Student: The target is the HTH-type transcriptional regulator SarZ from Clostridiaceae: MEKHDIGKTLFTIHRYFRLFLNYKLKNYELSSAEFLVLLVMIKKDGLSQESINKGLQFDKGFLAKVAKSLENKGYIIRKINQEDRRAYRLFLTDKAKTFIPEIFKILNEWDDTILEGMTKKEMEILNNALDKMLKRVVIKYKKAKEEL

The starting nanobody, numbered sequentially, is: QVQLVETGGGLVQTGGSLRLSCKASGRTDDIYSMGWFRQAPGKERDFVAKIWESGGIKTYADSVKGRFTISRDNASNMVYLLMNNLKPEDTAVYYCAASELPFGSASSTAGYDYWGQGTQVTVSS

The two are predicted to dock like this:
């Protein structure tokens, strides 16, 4: 596969993931962006918006809008960090925690779709390659930001 | 910035049990997950188990599923690996690892930012 095709393939897979999420989330009145924020928070609660965004790389204003929407919908609450009053920490509500099994059901349906027919060996190779690519991108952006 | 220290390794007979502990110290606020890897002589580090900071999401390698249990105590910043029904093939140096990322494969070392020094587990026949 040519290097240019790798980028286009990843972009296209992501576009279909967004369409899948929009379809699955219609009945829950959640956007795909809101779903992704919840997905980060179910792994670690009480994060700042900056920490949530490390993995999402949304525009800061957009992330703030998404967080506010989730708060208005009763999925999260925000608390002022007493040690750093410039930062809020975001916590899942019981409503959000009740939604967690559905989050995994949605993700499992996507995974079952895109991984159908792959062997265990193919999955191992794929996982290793994706993790290497991810680490290289994360390291490159971290170094570039530090040089500014 | 984050230091990981493993304890609890040792020598145990086949069929026995052992509990490993990993204490995280330093700037742990940004840690999303912690896990265990192991390295047998002459082999690469292999994934064993991973737990997210929330404590409710756990992943296990197929070779240990049903025998090993990962757990954590957030108040003490401790992660545990309870290893039951140990076999000689479980003999390895066990490493604690931690990740600042909310994504990535559980099974790849590339997804982990911090590593402990390792603790030896030896399972005799």
């Amino acid at each position: 596969m040519e290097k240019h095709d790798i980028g286009k393939t990843l972009f296209t897979i992501h576009r279909y993931f967004r369409l899948f999420l929009n379809y699955k989330l219609k009945n829950y009145e959640l956007s795909s962006a809101e779903f992704l924020v919840l997905l980060v928070m179910i792994k670690k609660d009480g994060l700042s918006q900056e920490s949530i965004n490390k993995g999402l790389q949304f525009d800061k204003g957009f992330l703030a809008k998404v967080a506010k929407s989730l708060e208005n919908k009763g999925y999260i609450i925000r608390k002022i960090n007493q040690e750093d009053r410039r930062a809020y920490r975001l916590f899942l509500t019981d409503k959000a925690k009740t939604f967690i099994p559905e989050i995994f059901k949605i993700l499992n349906e996507w995974d079952d779709t895109i991984l159908e027919g792959m062997t265990k060996k193919e999955m191992e190779i794929l996982n290793n390659a994706l993790d290497k690519m991810l680490k290289r991108v994360v390291i490159k952006y971290k170094k570039a930001k530090e040089e500014l | 910035q984050v230091q990981l220290v493993e304890t609890g390794g040792g020598l145990v007979q086949t069929g026995g049990s052992l509990r490993l502990s990993c204490k995280a110290s330093g700037r742990t606020d940004d840690i999303y997950s912690m896990g265990w890897f192991r390295q047998a002589p002459g082999k690469e580090r292999d994934f064993v188990a991973k737990i997210w900071e929330s404590g409710g999401i756990k992943t296990y390698a197929d070779s240990v599923k049903g025998r090993f249990t990962i757990s954590r105590d957030n108040a003490s910043n401790m992660v545990y690996l309870l290893m039951n029904n140990l076999k000689p093939e479980d003999t390895a140096v066990y490493y604690c690892a931690a990740s600042e990322l909310p994504f990535g494969s559980a099974s790849s070392t590339a997804g982990y930012d911090y590593w402990g020094q390792g603790t030896q587990v030896t399972v005799s026949s």

Tutor: All structures here are computed, and every effect reflects a prediction model's assessment of the interface rather than a measurement.

Student: What happens with the binder mutations Glu53 to Leu and Ser108 to Thr? Glu53 pairs backbones with target Lys43 and rests on Lys44; Ser108 touches target Asp131.

Tutor: Predicted affinity is lower. Thr108 hydrogen-bonds to target Asn128, but Leu53 only grazes Lys43. Losing the backbone pairing may outweigh the new bond.

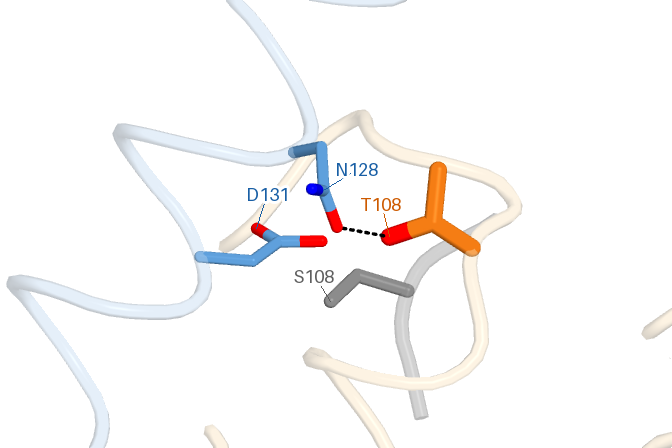
Ser108 to Thr near Asn128 and Asp131, with the old side chain gray, the new orange and target residues blue. The close-ups each come from a single predicted structure, whose polar contacts are dashed; the text follows the consensus of the predictions, so the two can differ.

Student: And Ser54 to Ile with Ser105 to Asp? Ser54 hydrogen-bonds to the target backbone at Ile42 and Lys43, while Ser105 contacts target Asn127 and Asp131.

Tutor: A large predicted loss. The model cannot place the binder confidently, so explanations are tentative: Ile lacks serine's hydroxyl, and Asp105 might repel Asp131.

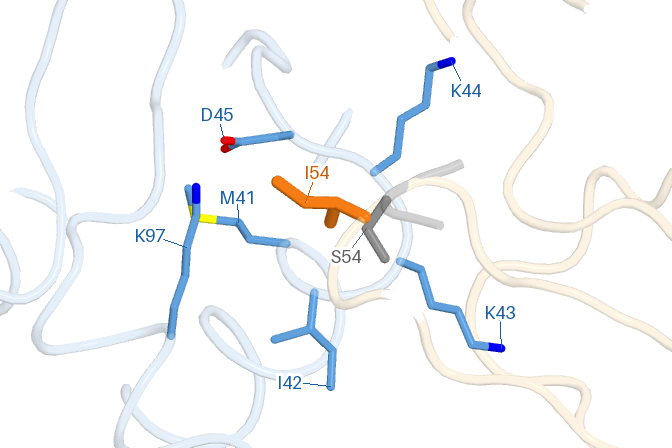
Ser54 to Ile near target Ile42, Lys43 and Lys44.

Student: What about Glu53 to Trp and Gly56 to Leu? Glu53 lies against target Lys43 and Lys44; Gly56 has no stable partner.

Tutor: The modelled interface improves, making this the template. Trp53 keeps both contacts, and Leu56 reaches target Ile100. That added hydrophobic packing plausibly helps, even as binder Asp30 loses its salt bridge to target Lys54.

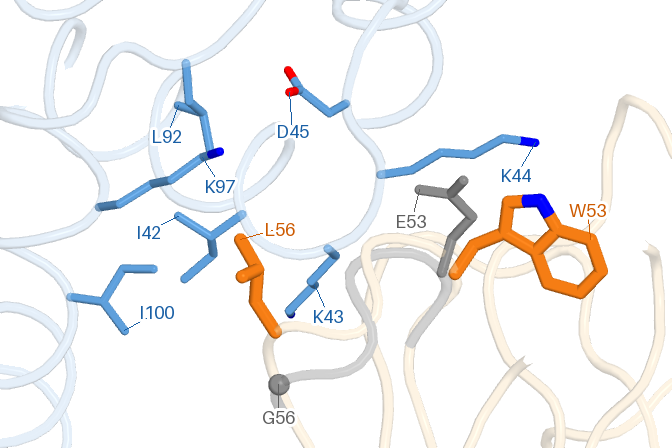
Glu53 to Trp and Gly56 to Leu near target Lys43, Lys44 and Ile100.

Student: In CDR3, Leu101 touches target Leu134 and Lys135, and Phe103 covers target Leu39, Val40, Gly55 and Leu56. Suppose Leu101 goes to Thr and Phe103 to Tyr?

Tutor: Predicted affinity is about the same, so the template stays. Thr101 merely brushes Leu134, and Tyr103 retains only Gly55. The contacts don't explain why so little changes.

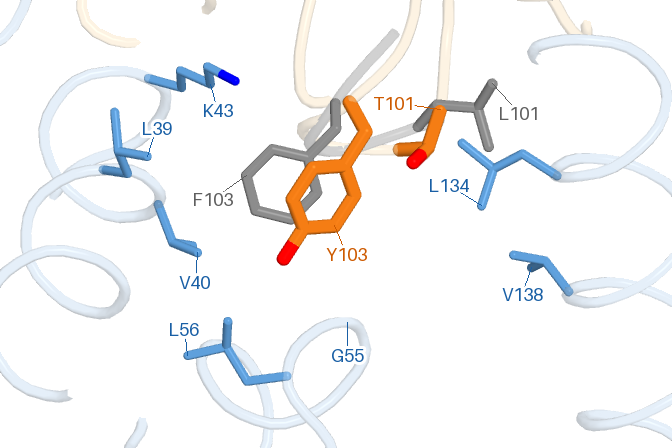
Leu101 to Thr and Phe103 to Tyr near target Val40, Gly55 and Leu134.

Student: How about Leu56 to Glu and Ala106 to Pro? Binder Leu56 rests on target Ile100, and Ala106 has no steady contact.

Tutor: That brings a predicted loss. Glu56 leaves Ile100 and hardly reaches target Ile42, suggesting that charge suits this hydrophobic spot poorly. Pro106 finds no partner, though it could alter the loop.

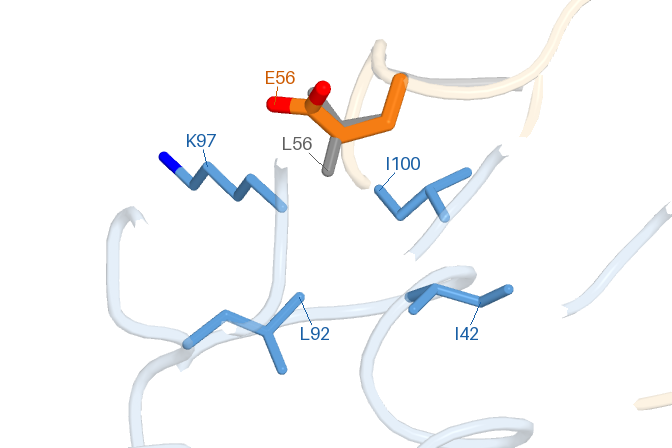
Leu56 to Glu near target Ile42 and Ile100.

Student: Ser54 to Glu with Leu101 to Ile? The serine bonds to the backbone of target Ile42 and Lys43; the leucine meets target Leu134 and Lys135.

Tutor: The modelled interface deteriorates. Glu54 keeps the backbone pairing with Lys43 but loses serine's other hydrogen bonds, and Ile101 retains only Leu134. Other binder links to Ile100 and Lys135 vanish too, so either mutation could be responsible.

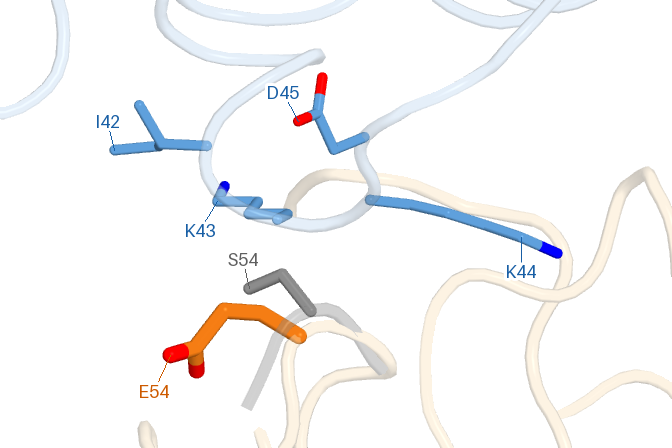
Ser54 to Glu near target Ile42 and Lys43.

Student: What if Ser54, with those same bonds, goes to Asp, and Ala110 to Ile? Ala110 touches target Lys132 and bonds through its backbone to Lys135.

Tutor: Predicted affinity is lower. Ile110 packs against both lysines but loses the bond. Asp54 hydrogen-bonds to target Asp45's backbone, yet sits near its negative charge. Serine's small, neutral hydroxyl probably fits best, although every replacement comes with another mutation.

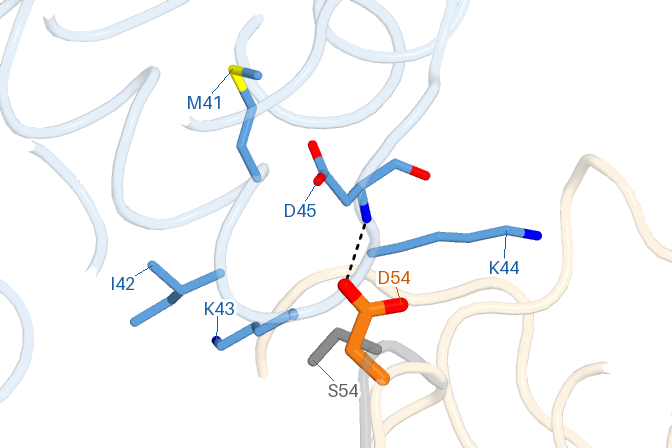
Ser54 to Asp near target Lys43, Lys44 and Asp45.

Student: Consider Tyr32 to Trp and Leu56 to Gly. Tyr32, in CDR1, lies on target Lys44 and Leu47, and binder Leu56 on target Ile100.

Tutor: The result is a predicted loss. Trp32 adds target Val40 and Lys43, but Gly56 gives up Ile100, which may matter more.

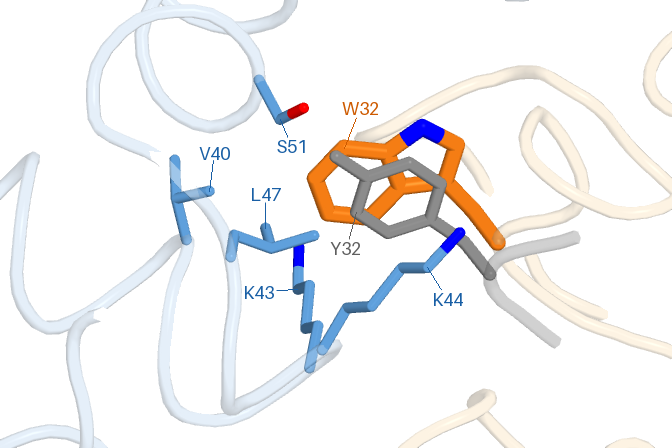
Tyr32 to Trp near target Val40, Lys43, Lys44 and Leu47.

Student: And Tyr32 to Trp with Leu101 to Tyr? They start from target Lys44 and Leu47, and Leu134 and Lys135, respectively.

Tutor: A predicted gain, and the new template. Trp32 again spreads onto Val40 and Lys43, while Tyr101 lies against Lys135 and Val138. Broad rings likely suit these hydrophobic residues and lysine stems. The contrast with the previous mutant could reflect Tyr101, keeping binder Leu56, or both.

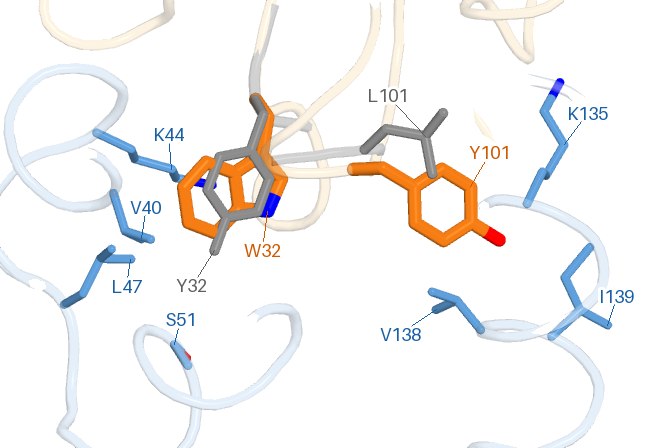
Tyr32 to Trp and Leu101 to Tyr near target Lys44, Leu47, Lys135 and Val138.

Student: What of Pro102 to Val and Gly111 to Leu? Pro102's backbone bonds to target Lys43, and Gly111 scarcely contacts target Asp131.

Tutor: Predicted affinity is higher, so both mutations join the template. Val102 keeps the bond and adds target Val40 and Gly55; Leu111 settles against Asp131 and Lys135. Binder Phe103 also regains target Leu39, Val40 and Leu56, lost in the previous template. Fuller packing is the likely reason.

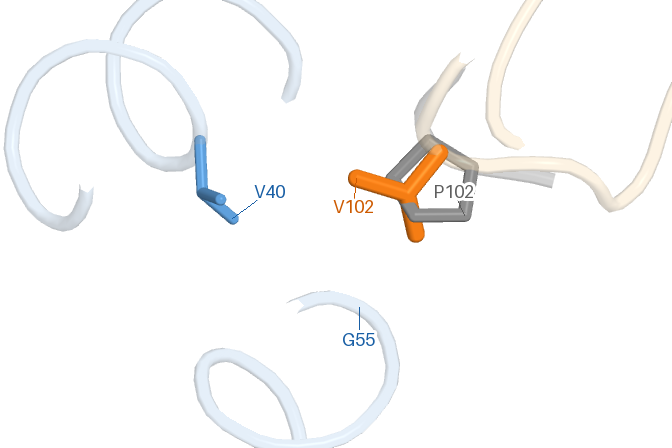
Pro102 to Val near target Val40 and Gly55.

Student: Trp32 to Lys and Ser105 to Arg? Trp32 spans target Val40, Lys43, Lys44 and Leu47; Ser105 touches target Asn127 and hydrogen-bonds to Asp131.

Tutor: The modelled interface deteriorates sharply. Arg105 forms a salt bridge with Asp131 and bonds to Asn128, but Lys32 keeps only Lys44. Losing the ring and putting positive charge beside lysines may overwhelm those additions.

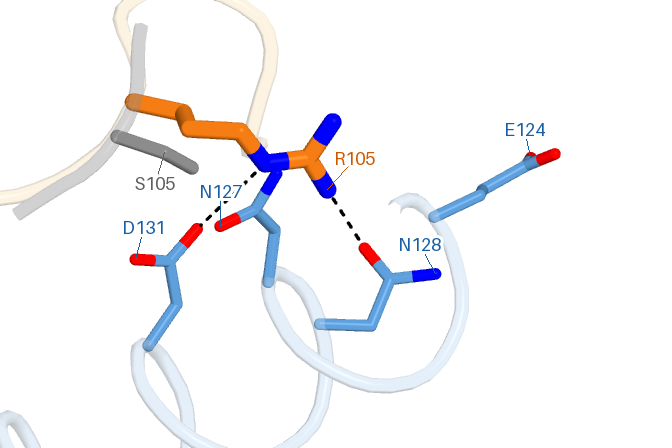
Ser105 to Arg near target Asn127, Asn128 and Asp131.

Student: Then Trp32 to Asp with Trp53 to Gln? Trp32 covers that same patch, and Trp53 contacts target Lys43 and Lys44.

Tutor: Predicted affinity is lower. Asp32 makes a salt bridge with Lys44 but abandons the rest, while Gln53 keeps its contacts and adds a bond to target Asp45's backbone. Polar links apparently cannot replace the aromatic surface.

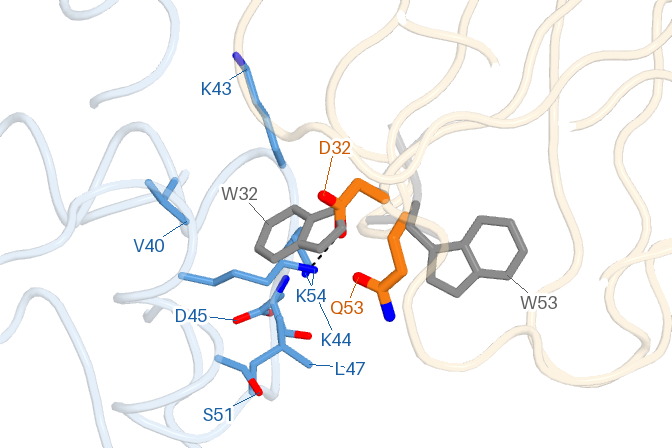
Trp32 to Asp and Trp53 to Gln near target Lys43, Lys44 and Asp45.

Student: How do Ile57 to Leu and Asp113 to Trp fare? Ile57 sits against target Ile42 and Phe104, and Asp113 forms a salt bridge with target Lys135.

Tutor: They give a large predicted loss. Leu57 keeps both partners, while Trp113 trades the bridge for target Ile139. The missing charge pair is a suspect, but binder Leu56 also slips off Ile100, so Leu57 may contribute.

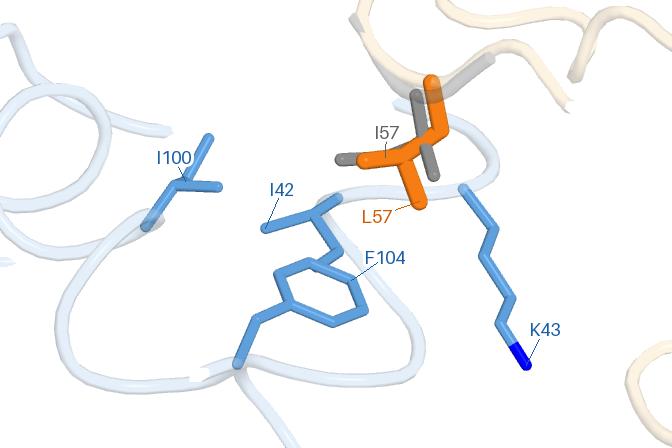
Ile57 to Leu near target Ile42 and Phe104.

Student: Phe103 to Met and Leu111 to Asn? Phe103 covers target Leu39, Val40, Gly55 and Leu56; Leu111 leans on target Asp131 and Lys135.

Tutor: The modelled interface deteriorates. Met103 shifts to target Leu134, and Asn111 swaps packing for hydrogen bonds to the same partners. Reduced nonpolar contact may be the cause, though Tyr103 earlier sheds much of that patch with little predicted effect.

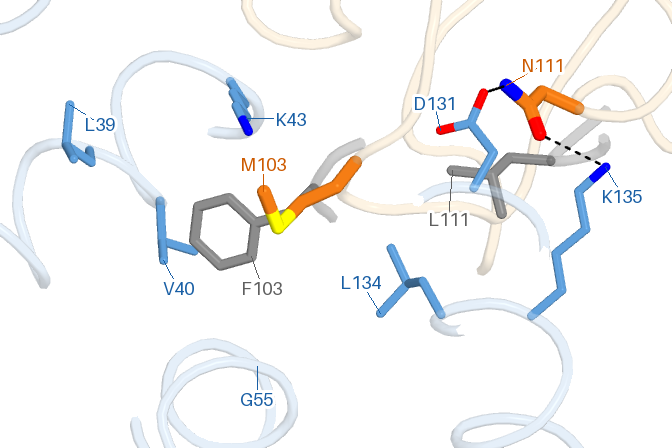
Phe103 to Met and Leu111 to Asn near target Val40, Asp131, Leu134 and Lys135.

Student: What about Leu56 to Trp and Leu111 to Lys? Their target partners are Ile100 for the first, Asp131 and Lys135 for the second.

Tutor: Predicted affinity is lower, although Trp56 adds target Ile42, Asp45, Leu92 and Lys97. Lys111 bonds to Asp131's backbone but leaves Lys135, and binder Phe103 loses most of its patch. Bulk at 56 or charge at 111 may unsettle the fit.

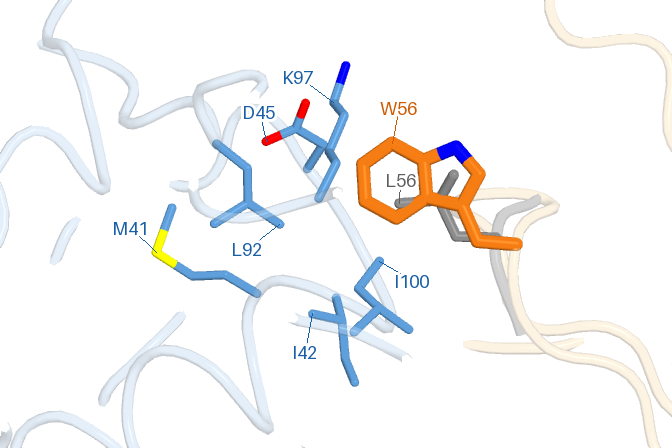
Leu56 to Trp near target Ile42, Leu92, Lys97 and Ile100.

Student: And Ser108 to Asp with Asp113 to Lys? Ser108 hydrogen-bonds to target Asn128, and Asp113 pairs with target Lys135.

Tutor: This is a predicted loss. Asp108 sits near the like charge of target Asp131, and Lys113 has no stable partner. Both charges seem mismatched to their surroundings.

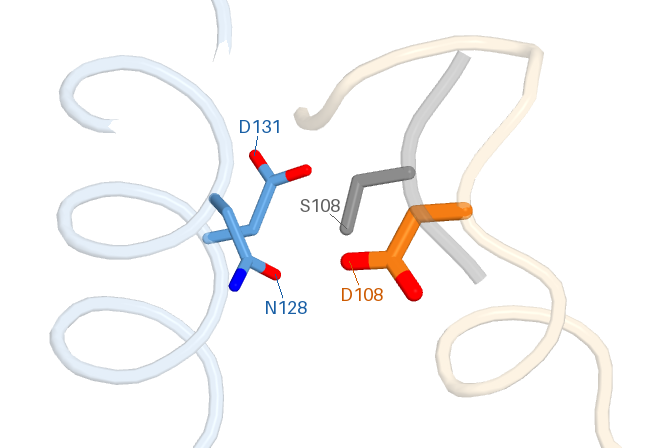
Ser108 to Asp near target Asn128 and Asp131.

Student: Which design is best overall?

Tutor: The template carrying Trp32, Trp53, Leu56, Tyr101, Val102 and Leu111. Its interface is confidently modelled, with predicted affinity far higher than at the start: QVQLVETGGGLVQTGGSLRLSCKASGRTDDIWSMGWFRQAPGKERDFVAKIWWSGLIKTYADSVKGRFTISRDNASNMVYLLMNNLKPEDTAVYYCAASEYVFGSASSTALYDYWGQGTQVTVSS

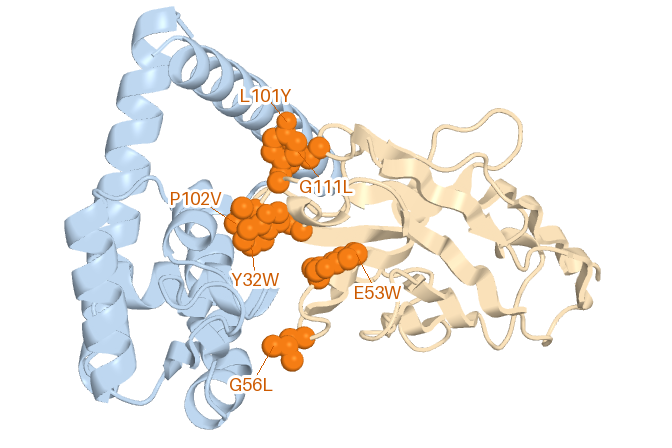
The final complex, target pale blue and binder pale orange, with changed side chains as orange spheres.

Student: So what does this target want from a binder?

Tutor: The predictions favor tryptophans at binder positions 32 and 53 around target Lys43 and Lys44, with Ser54 bonding to the neighbouring backbone. They favor medium aliphatic side chains at 56 and 57, against target Ile100, Ile42 and Phe104.

In CDR3, they favor Val102 and Phe103 near target Val40 and Gly55, with Tyr101 and Leu111 packing around target Lys135 and Asp113 matching its charge. Ser105 and Ser108 supply small hydrogen-bonding groups to target Asp131 and Asn128.

The predictions argue against charges at 32, 56 or 111, larger residues at 54, acids beside target Asp45 or Asp131, and giving up Asp113. Since the mutations come in pairs, each single-position preference remains an inference.